An arginine ends the target sequence, offering both a positive charge and a long side chain to pack against. The target is the ribosomal processing cysteine protease Prp from Blautia, and the binder is an antibody Fv.

Target sequence: MTSITLQPDKIVFDGHAGKPEVCHGLSAISQMAAGYLAEKKDSRLNIQSGHLEISDLPGDFWGTDLGQAMVMALCDIADQYPEYVKIRR

Starting design: VH: EVQLVESGGGVVQPGRSLRLSCAASGFTFSSYDMHWVRQAPGKGPEWVAVIKYDGSRTHSADSVKGRFTISRDNSFNTLYLQMNSLGPEDTAVYYCARFNPFPGFSPDPDNDNFWGQGTLVTVSS VL: QSVLTQPPSVSGAPGQRVTISCTGSSSNTDDDFAVHWYQQLPGRAPKLLIFDDNKRLSGVPDRFSGSKSGTSASLAITGLQTEDEAYYYCQSSEDNFRIQVFGGGTKVTVL

Structure prediction before any mutation:
């Protein structure tokens, strides 16, 4: 199971989902966000096996198109695969 | 201005069916998950069902599962509730609602929780 | 499905403080799911007052406040006024925010 923490200043992906299509979908979304935020030099990344943390998010991040699209996509995956993904705040 | 207007309520006999509609305006309907919530006389609200923004998935309360079907038509900005095998326990005001599961992350939290006026369904013999 | 338990009624004189408890049946940490509070006037739909445990919507008087500890949340009304007489409901989510859960409601009576 992957636990996804959504907070005003950070996003945390913790654990492996245990299903390849879920892991690939989560990886695609997280790497897109991490790559974009790292390119802008707005946020910090902490990457370890089974753990990705994006911290120091811009204060308006969740109000941006990227932030809103990310929440929508993560919620869609969690809805489809509730045994493999948990979203928390 | 966001508006949700329910219609289709009425008095029906037990065992009959009824279809509720909710006309949405003032927002991009196809971008939001939509909910039905009901409130029996003298009781608190009871969540009934949700449908994803694109109609791809639905979830229902155990009390209505197998009997009620939530649906949407994004071309006409309309939410529906098909209610089959109605019993007296289904008597309630039915609200169309838009909830944001993360209102603290929205740039405009005052616009993240909307309810219609409700439509009354009475199931009596 | 989980249940949110509220007292059926509370009362206070004008100017007093009343509190309304909301207790969840789940043992989740406070950080997993937010509690929201609604006011319902007779013949009206519920109206959101407090979201994310303790944040007031615009136009909600600061005499309304929310807090949460463990599986228990509280709405406090200080400086109670006659227009505060209404039903109050707590609401939370479960199952990755797919399911909404409401309390049974608390009637606030102003004496």
């Amino acid at each position: 199971m992957t636990s996804i923490t959504l907070q005003p200043d950070k996003i945390v992906f913790d654990g492996h989902a245990g299903k390849p299509e879920v892991c690939h979908g989560l990886s695609a979304i997280s790497q897109m966000a991490a790559g974009y935020l790292a390119e802008k030099k707005d946020s910090r990344l902490n990457i370890q096996s089974g753990h990705l943390e994006i911290s120091d998010l811009p204060g308006d991040f969740w109000g941006t198109d990227l932030g809103q699209a990310m929440v929508m996509a993560l919620c869609d995956i969690a809805d489809q695969y509730p045994e493999y993904v948990k979203i928390r705040r | 201005e966001v508006q949700l207007v329910e219609s289709g309520g009425g008095v029906v006999q037990p065992g009959r069916s009824l279809r509720l509609s909710c006309a949405a305006s003032g927002f991009t309907f196809s971008s939001y998950d939509m909910h039905w919530v009901r409130q029996a006389p003298g009781k608190g609200p009871e969540w009934v069902a949700v449908i994803k923004y694109d109609g791809s998935r639905t979830h229902s309360a155990d009390s209505v599962k197998g009997r009620f079907t939530i649906s949407r038509d994004n071309s006409f900005n309309t939410l529906y509730l098909q209610m089959n095998s109605l019993g007296p326990e289904d008597t309630a005001v039915y609200y169309c609602a838009r909830f944001n599961p993360f209102p603290g992350f929205s740039p405009d939290p005052d616009n993240d929780n909307f309810w219609g006026q409700g439509t009354l369904v009475t199931v009596s013999s | 499905q989980s249940v949110l338990t509220q007292p059926p009624s509370v009362s206070g004189a004008p100017g007093q403080r009343v509190t309304i408890s909301c207790t969840g049946s789940s043992s989740n940490t406070d950080d997993d799911f937010a509690v929201h509070w609604y006011q319902q006037l007779p013949g009206r739909a519920p109206k959101l007052l407090i979201f994310d445990d303790n944040k007031r919507l615009s136009g909600v008087p600061d005499r309304f406040s929310g807090s949460k500890s463990g599986t228990s949340a509280s709405l406090a009304i200080t400086g109670l006024q006659t227009e505060d007489e209404a039903y109050y409901y707590c609401q939370s989510s479960e199952d990755n925010f797919r399911i909404q859960v409401f309390g049974g409601g608390t009637k606030v009576t102003v004496l």

All structures and outcomes here come from calculation, not experiment. Binder residues are marked HC (heavy chain) or LC (light chain) and numbered sequentially along each chain; unmarked residues are the target's. Each variant is built from and compared with the reference, the best design so far.

## Variant 1

Q: What follows from HC tyrosine 53 to aspartate, HC proline 107 to lysine and LC asparagine 96 to phenylalanine?

A: Predicted affinity is far lower. No reliable complex emerges, so explanations are tentative. HC Asp53 may repel Asp76, the tyrosine's hydrogen-bond partner, and phenylalanine cannot reproduce LC Asn96's bonds to the backbone of Val85 and Ile87.

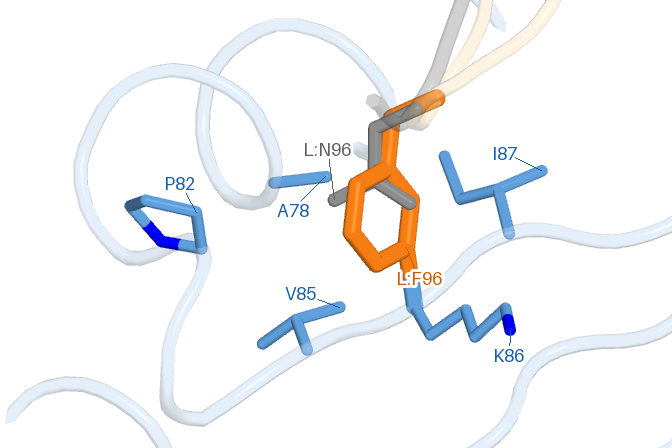
LC asparagine 96 (gray) to phenylalanine (orange), with target Ala78, Val85 and Ile87 (blue). Throughout, dashed lines are the polar contacts of just the one model drawn; the text counts only contacts that most of the models share.

## Variant 2

Q: How do HC tyrosine 53 to methionine and LC aspartates 32 and 53 to tryptophan fare?

A: The variant ranks lower. Methionine still touches Met72 but cannot replace the hydrogen bond to Asp76. Neither tryptophan settles against the target, and the salt bridges from LC Asp53 to Arg89 and HC Lys52 to Asp76 disappear.

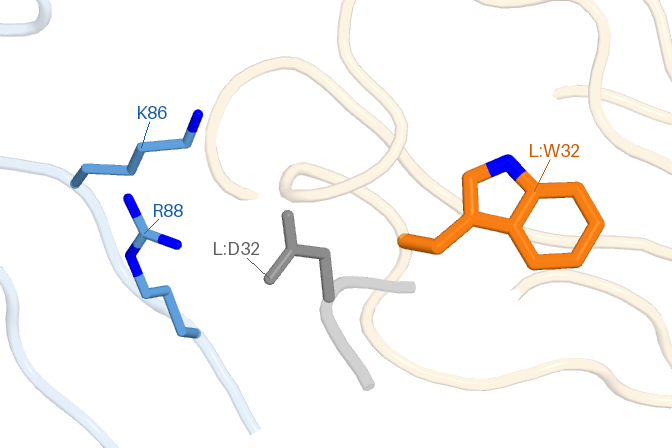
LC aspartate 32 to tryptophan, with Lys86 and Arg88.

## Variant 3

Q: What about HC tyrosine 53 to glutamate, LC aspartate 32 to glycine and LC aspartate 95 to asparagine?

A: The calculation strongly disfavors them, and the binder cannot be placed with confidence. Both aspartates only grazed the target, so suspicion falls on the new negative charge near Asp76.

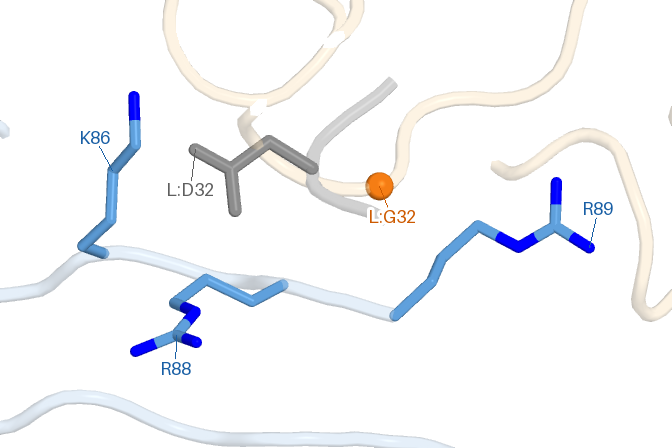
LC aspartate 32 to glycine, with Lys86, Arg88 and Arg89.

## Variant 4

Q: Where do HC tyrosine 53 to methionine, LC aspartate 31 to leucine and LC aspartate 52 to tyrosine rank?

A: Far lower, with no dependable binding geometry. The same methionine allowed a modelled complex in variant 2, which suggests that removing the acids around Arg89 adds to the damage.

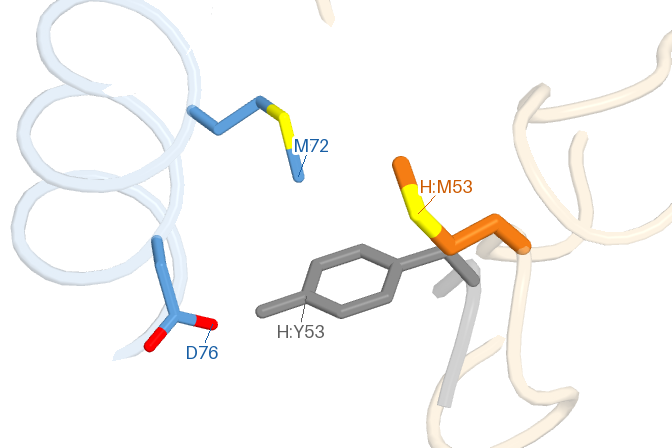
HC tyrosine 53 to methionine, with Met72 and Asp76.

## Variant 5

Q: What comes of LC aspartate 31 to arginine, LC aspartate 32 to asparagine and LC arginine 98 to lysine?

A: They are expected to hurt badly. The new contacts are uncertain, but the first light-chain loop becomes more positive beside Lys86, Arg88 and Arg89, making repulsion plausible. Lysine may also imperfectly replace LC Arg98 against Asp79.

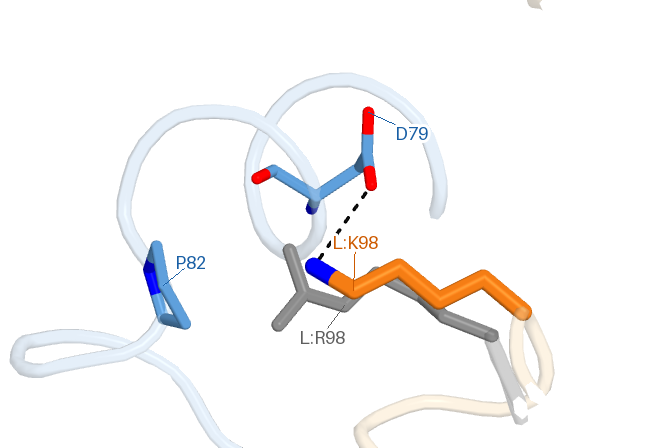
LC arginine 98 to lysine, with Asp79 and Pro82.

## Variant 6

Q: How do LC aspartate 32 to histidine and LC aspartate 53 to proline compare with the reference?

A: Predicted affinity is lower. Histidine rests against Arg88 and Arg89 and hydrogen-bonds to the latter's backbone, but proline gives up the salt bridge to Arg89. The added contacts apparently fail to compensate.

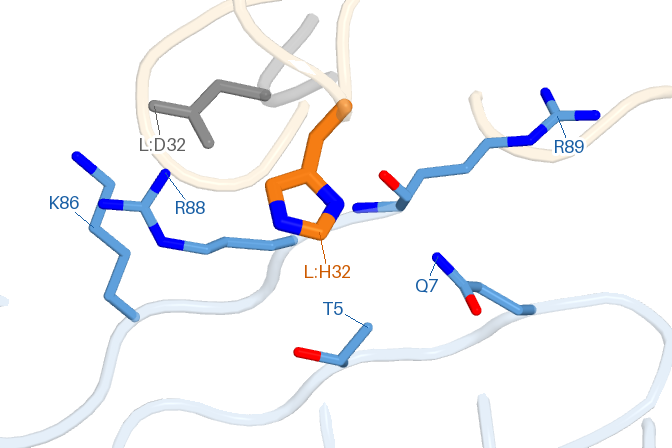
LC aspartate 32 to histidine, with Lys86, Arg88 and Arg89.

## Variant 7

Q: What follows from HC phenylalanine 105 to leucine and LC leucine 57 to proline?

A: This variant ranks higher and becomes the reference, carrying both edits forward. HC Leu105 covers the same patch as the ring did (Leu6, Gln7, Pro8 and Trp62), perhaps fitting more comfortably. LC Phe33 gains a backbone hydrogen bond to Arg89. LC position 57 has no lasting contact either way, though an indirect contribution is possible.

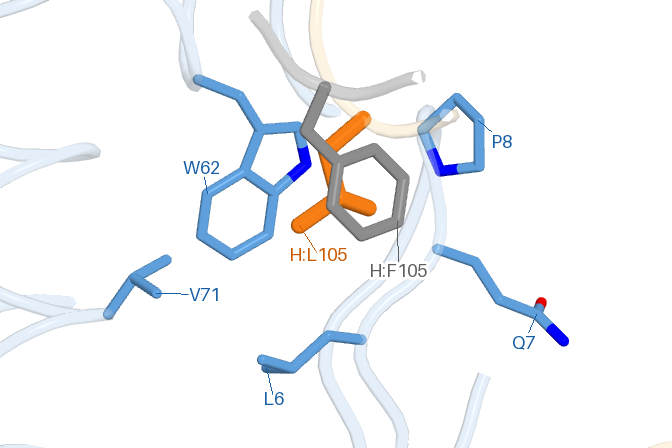
HC phenylalanine 105 to leucine, with Leu6, Gln7, Pro8 and Trp62.

## Variant 8

Q: What about HC leucine 105 to phenylalanine, HC asparagine 113 to aspartate and LC threonine 29 to serine?

A: They are disfavored by the calculation. Phenylalanine returns to its old patch, the other edited residues stay off the target, and LC Asp31 and LC Phe33 lose backbone hydrogen bonds to Arg89. This fits a preference for leucine without isolating it.

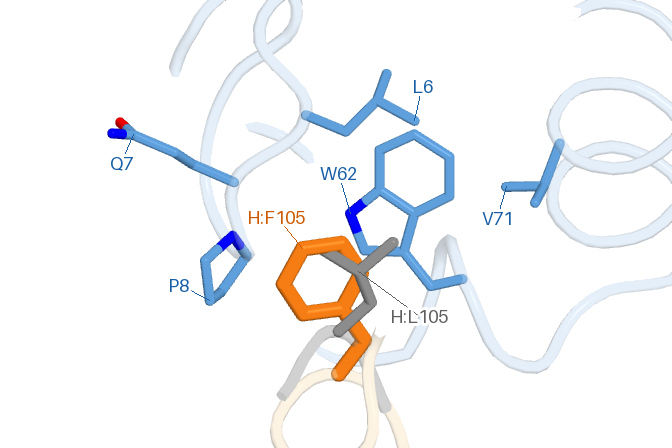
HC leucine 105 to phenylalanine, with Leu6, Pro8 and Trp62.

## Variant 9

Q: How do HC leucine 105 to phenylalanine, LC aspartate 32 to serine and LC arginine 98 to leucine fare?

A: Predicted affinity drops sharply. In the reference, LC Asp32 forms a salt bridge with Lys86, and LC Arg98 with Asp79. Serine offers a backbone hydrogen bond to Arg89 instead, and LC Leu98 merely touches Asp79. The lost charge pairs probably compound any cost of the phenylalanine.

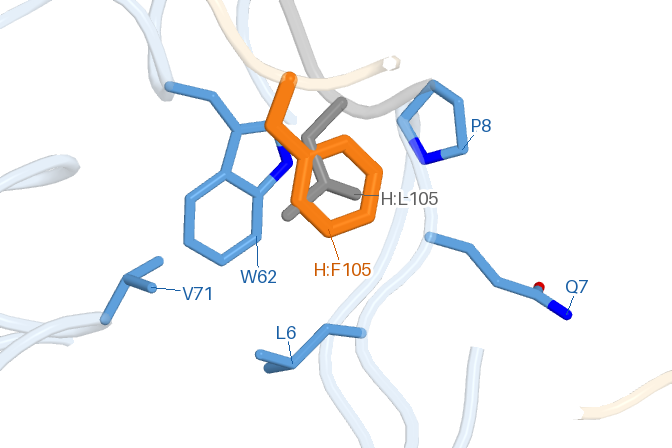
HC leucine 105 to phenylalanine, with Leu6, Trp62 and Val71.

## Variant 10

Q: Where do LC alanine 34 to leucine and LC glutamate 94 to aspartate rank?

A: Much lower. Leucine packs against Arg89, which alanine only brushed, but that arginine loses its salt bridge with LC Asp52 and its backbone hydrogen bonds with LC Asp31 and LC Phe33. LC position 94 has no stable contact before or after.

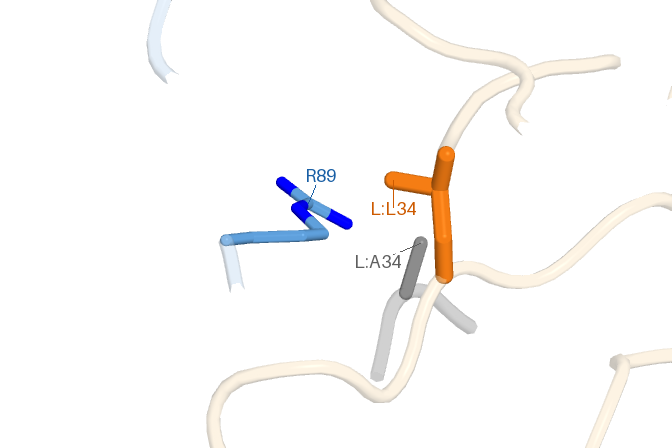
LC alanine 34 to leucine, with Arg89.

## Variant 11

Q: What comes of HC phenylalanine 99 to leucine, HC proline 107 to asparagine and LC alanine 34 to leucine?

A: The calculation favors them, and all three enter the reference. HC Asn107 makes a backbone hydrogen bond to Asp60, where proline had no steady contact, and HC Ser106 bonds to Asp60 too. HC Leu99 stays off the target.

LC Leu34 again meets Arg89, and the same light-chain backbone bonds vanish. This time, however, the LC Asp52 salt bridge survives, while HC Phe102 and HC Pro103 also engage Arg89. The effect of LC Leu34 therefore seems to depend on its surroundings.

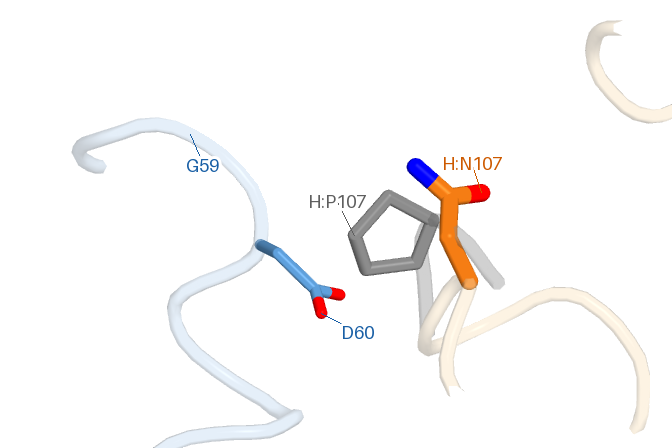
HC proline 107 to asparagine, with Gly59 and Asp60.

## Variant 12

Q: What follows from HC arginine 57 to tyrosine and HC asparagine 107 to tyrosine?

A: The pair is expected to hurt. HC Tyr57 touches Asp79 without arginine's salt bridge, and HC His59 loses its hydrogen bond there, although HC Lys52 gains a bridge. HC Tyr107 lets go of Asp60. Both acids seem better served by the previous residues.

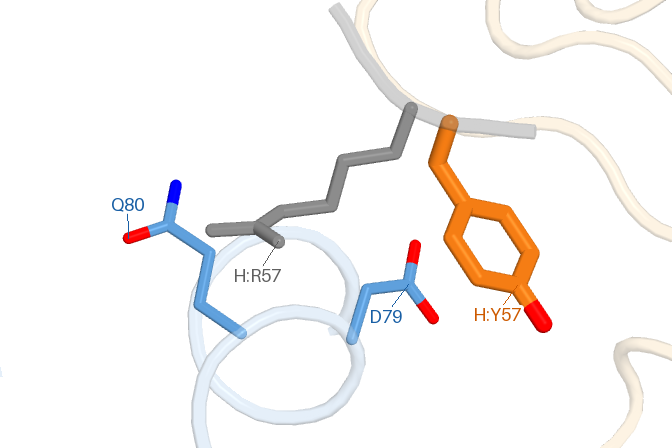
HC arginine 57 to tyrosine, with Asp79 and Gln80.

## Variant 13

Q: How do HC tyrosine 53 to valine and HC serine 106 to glutamine fare?

A: They rank lower. The short valine scarcely reaches Met72, and Asp76 loses both the tyrosine's hydrogen bond and the HC Lys52 salt bridge. Glutamine stays against Trp62 but lacks serine's bonds to Asp60 and the Gly63 backbone, perhaps because it is too long.

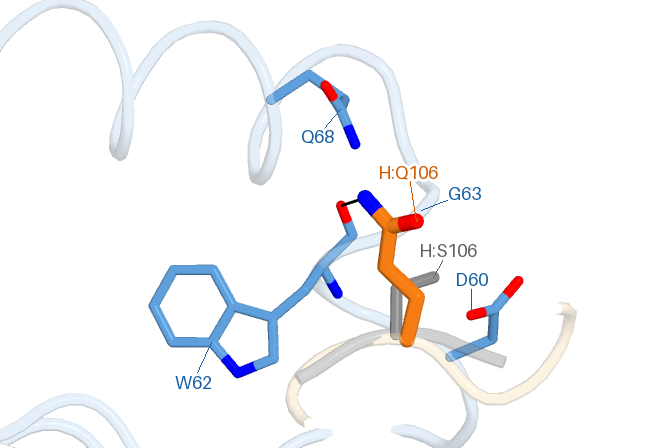
HC serine 106 to glutamine, with Asp60, Trp62 and Gly63.

## Variant 14

Q: What about HC phenylalanine 102 to leucine and LC aspartate 32 to tryptophan?

A: Predicted affinity is far lower. Leucine keeps Val71 and Cys75 but misses Leu6, Ile87 and Arg89, which the broader ring reached. Tryptophan forfeits salt bridges to Lys86 and Arg88, and LC Asp52 loses its bridge to Arg89. Packing and charge probably both contribute.

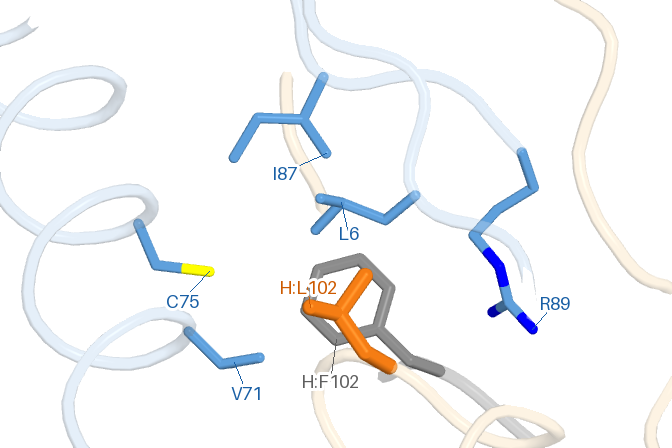
HC phenylalanine 102 to leucine, with Leu6, Val71, Cys75, Ile87 and Arg89.

## Variant 15

Q: Where do HC proline 103 to isoleucine and HC asparagine 107 to proline rank?

A: About level with the reference, which stays. Their backbone hydrogen bonds to Arg89 and Asp60 go, as does the bond from HC Ser106 to Asp60. HC Pro107 settles against Gly63 and Gln68, possibly offsetting the losses.

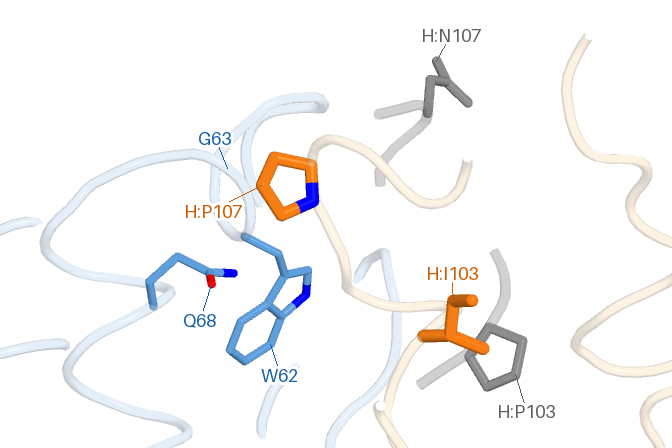
HC proline 103 to isoleucine and HC asparagine 107 to proline, with Trp62, Gly63 and Gln68, and the old binder overlaid on the new pose.

## What the target wants

Variant 11 is the best overall and ranks far higher than the start. It carries HC Leu99, HC Leu105, HC Asn107, LC Leu34 and LC Pro57.

Final design: VH: EVQLVESGGGVVQPGRSLRLSCAASGFTFSSYDMHWVRQAPGKGPEWVAVIKYDGSRTHSADSVKGRFTISRDNSFNTLYLQMNSLGPEDTAVYYCARLNPFPGLSNDPDNDNFWGQGTLVTVSS VL: QSVLTQPPSVSGAPGQRVTISCTGSSSNTDDDFLVHWYQQLPGRAPKLLIFDDNKRPSGVPDRFSGSKSGTSASLAITGLQTEDEAYYYCQSSEDNFRIQVFGGGTKVTVL

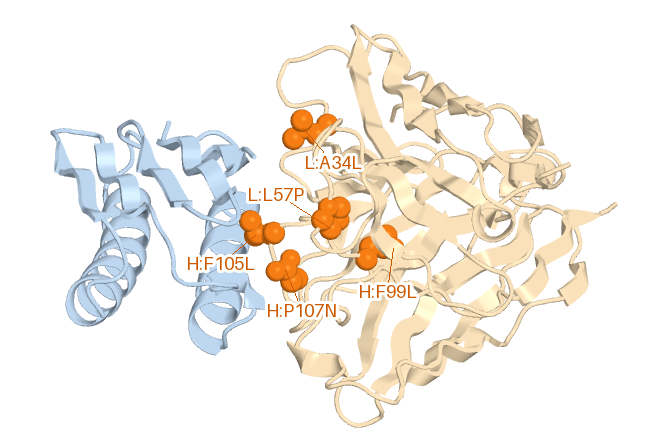
The final complex, with the target pale blue, the binder pale orange and changed side chains as orange spheres.

The predictions favor a hydrophobic center: an aromatic HC Phe102 spanning Leu6, Val71, Cys75 and Ile87, and probably leucine at HC 105 beside Trp62. The acidic helix bearing Asp76 and Asp79 suits the positive HC Lys52, HC Arg57 and LC Arg98, with hydrogen bonds from HC Tyr53 and HC His59. The basic tail suits aspartates at LC 32 and LC 52, while LC Asn96 holds the adjoining backbone. Small, polar HC Ser106 and HC Asn107 engage Asp60, though those bonds appear replaceable.

The calculation disfavors variants that replace HC Tyr53, shrink HC Phe102, remove the arginines facing Asp79 or strip acids from around the tail. Because every variant combines edits, these preferences remain inferences.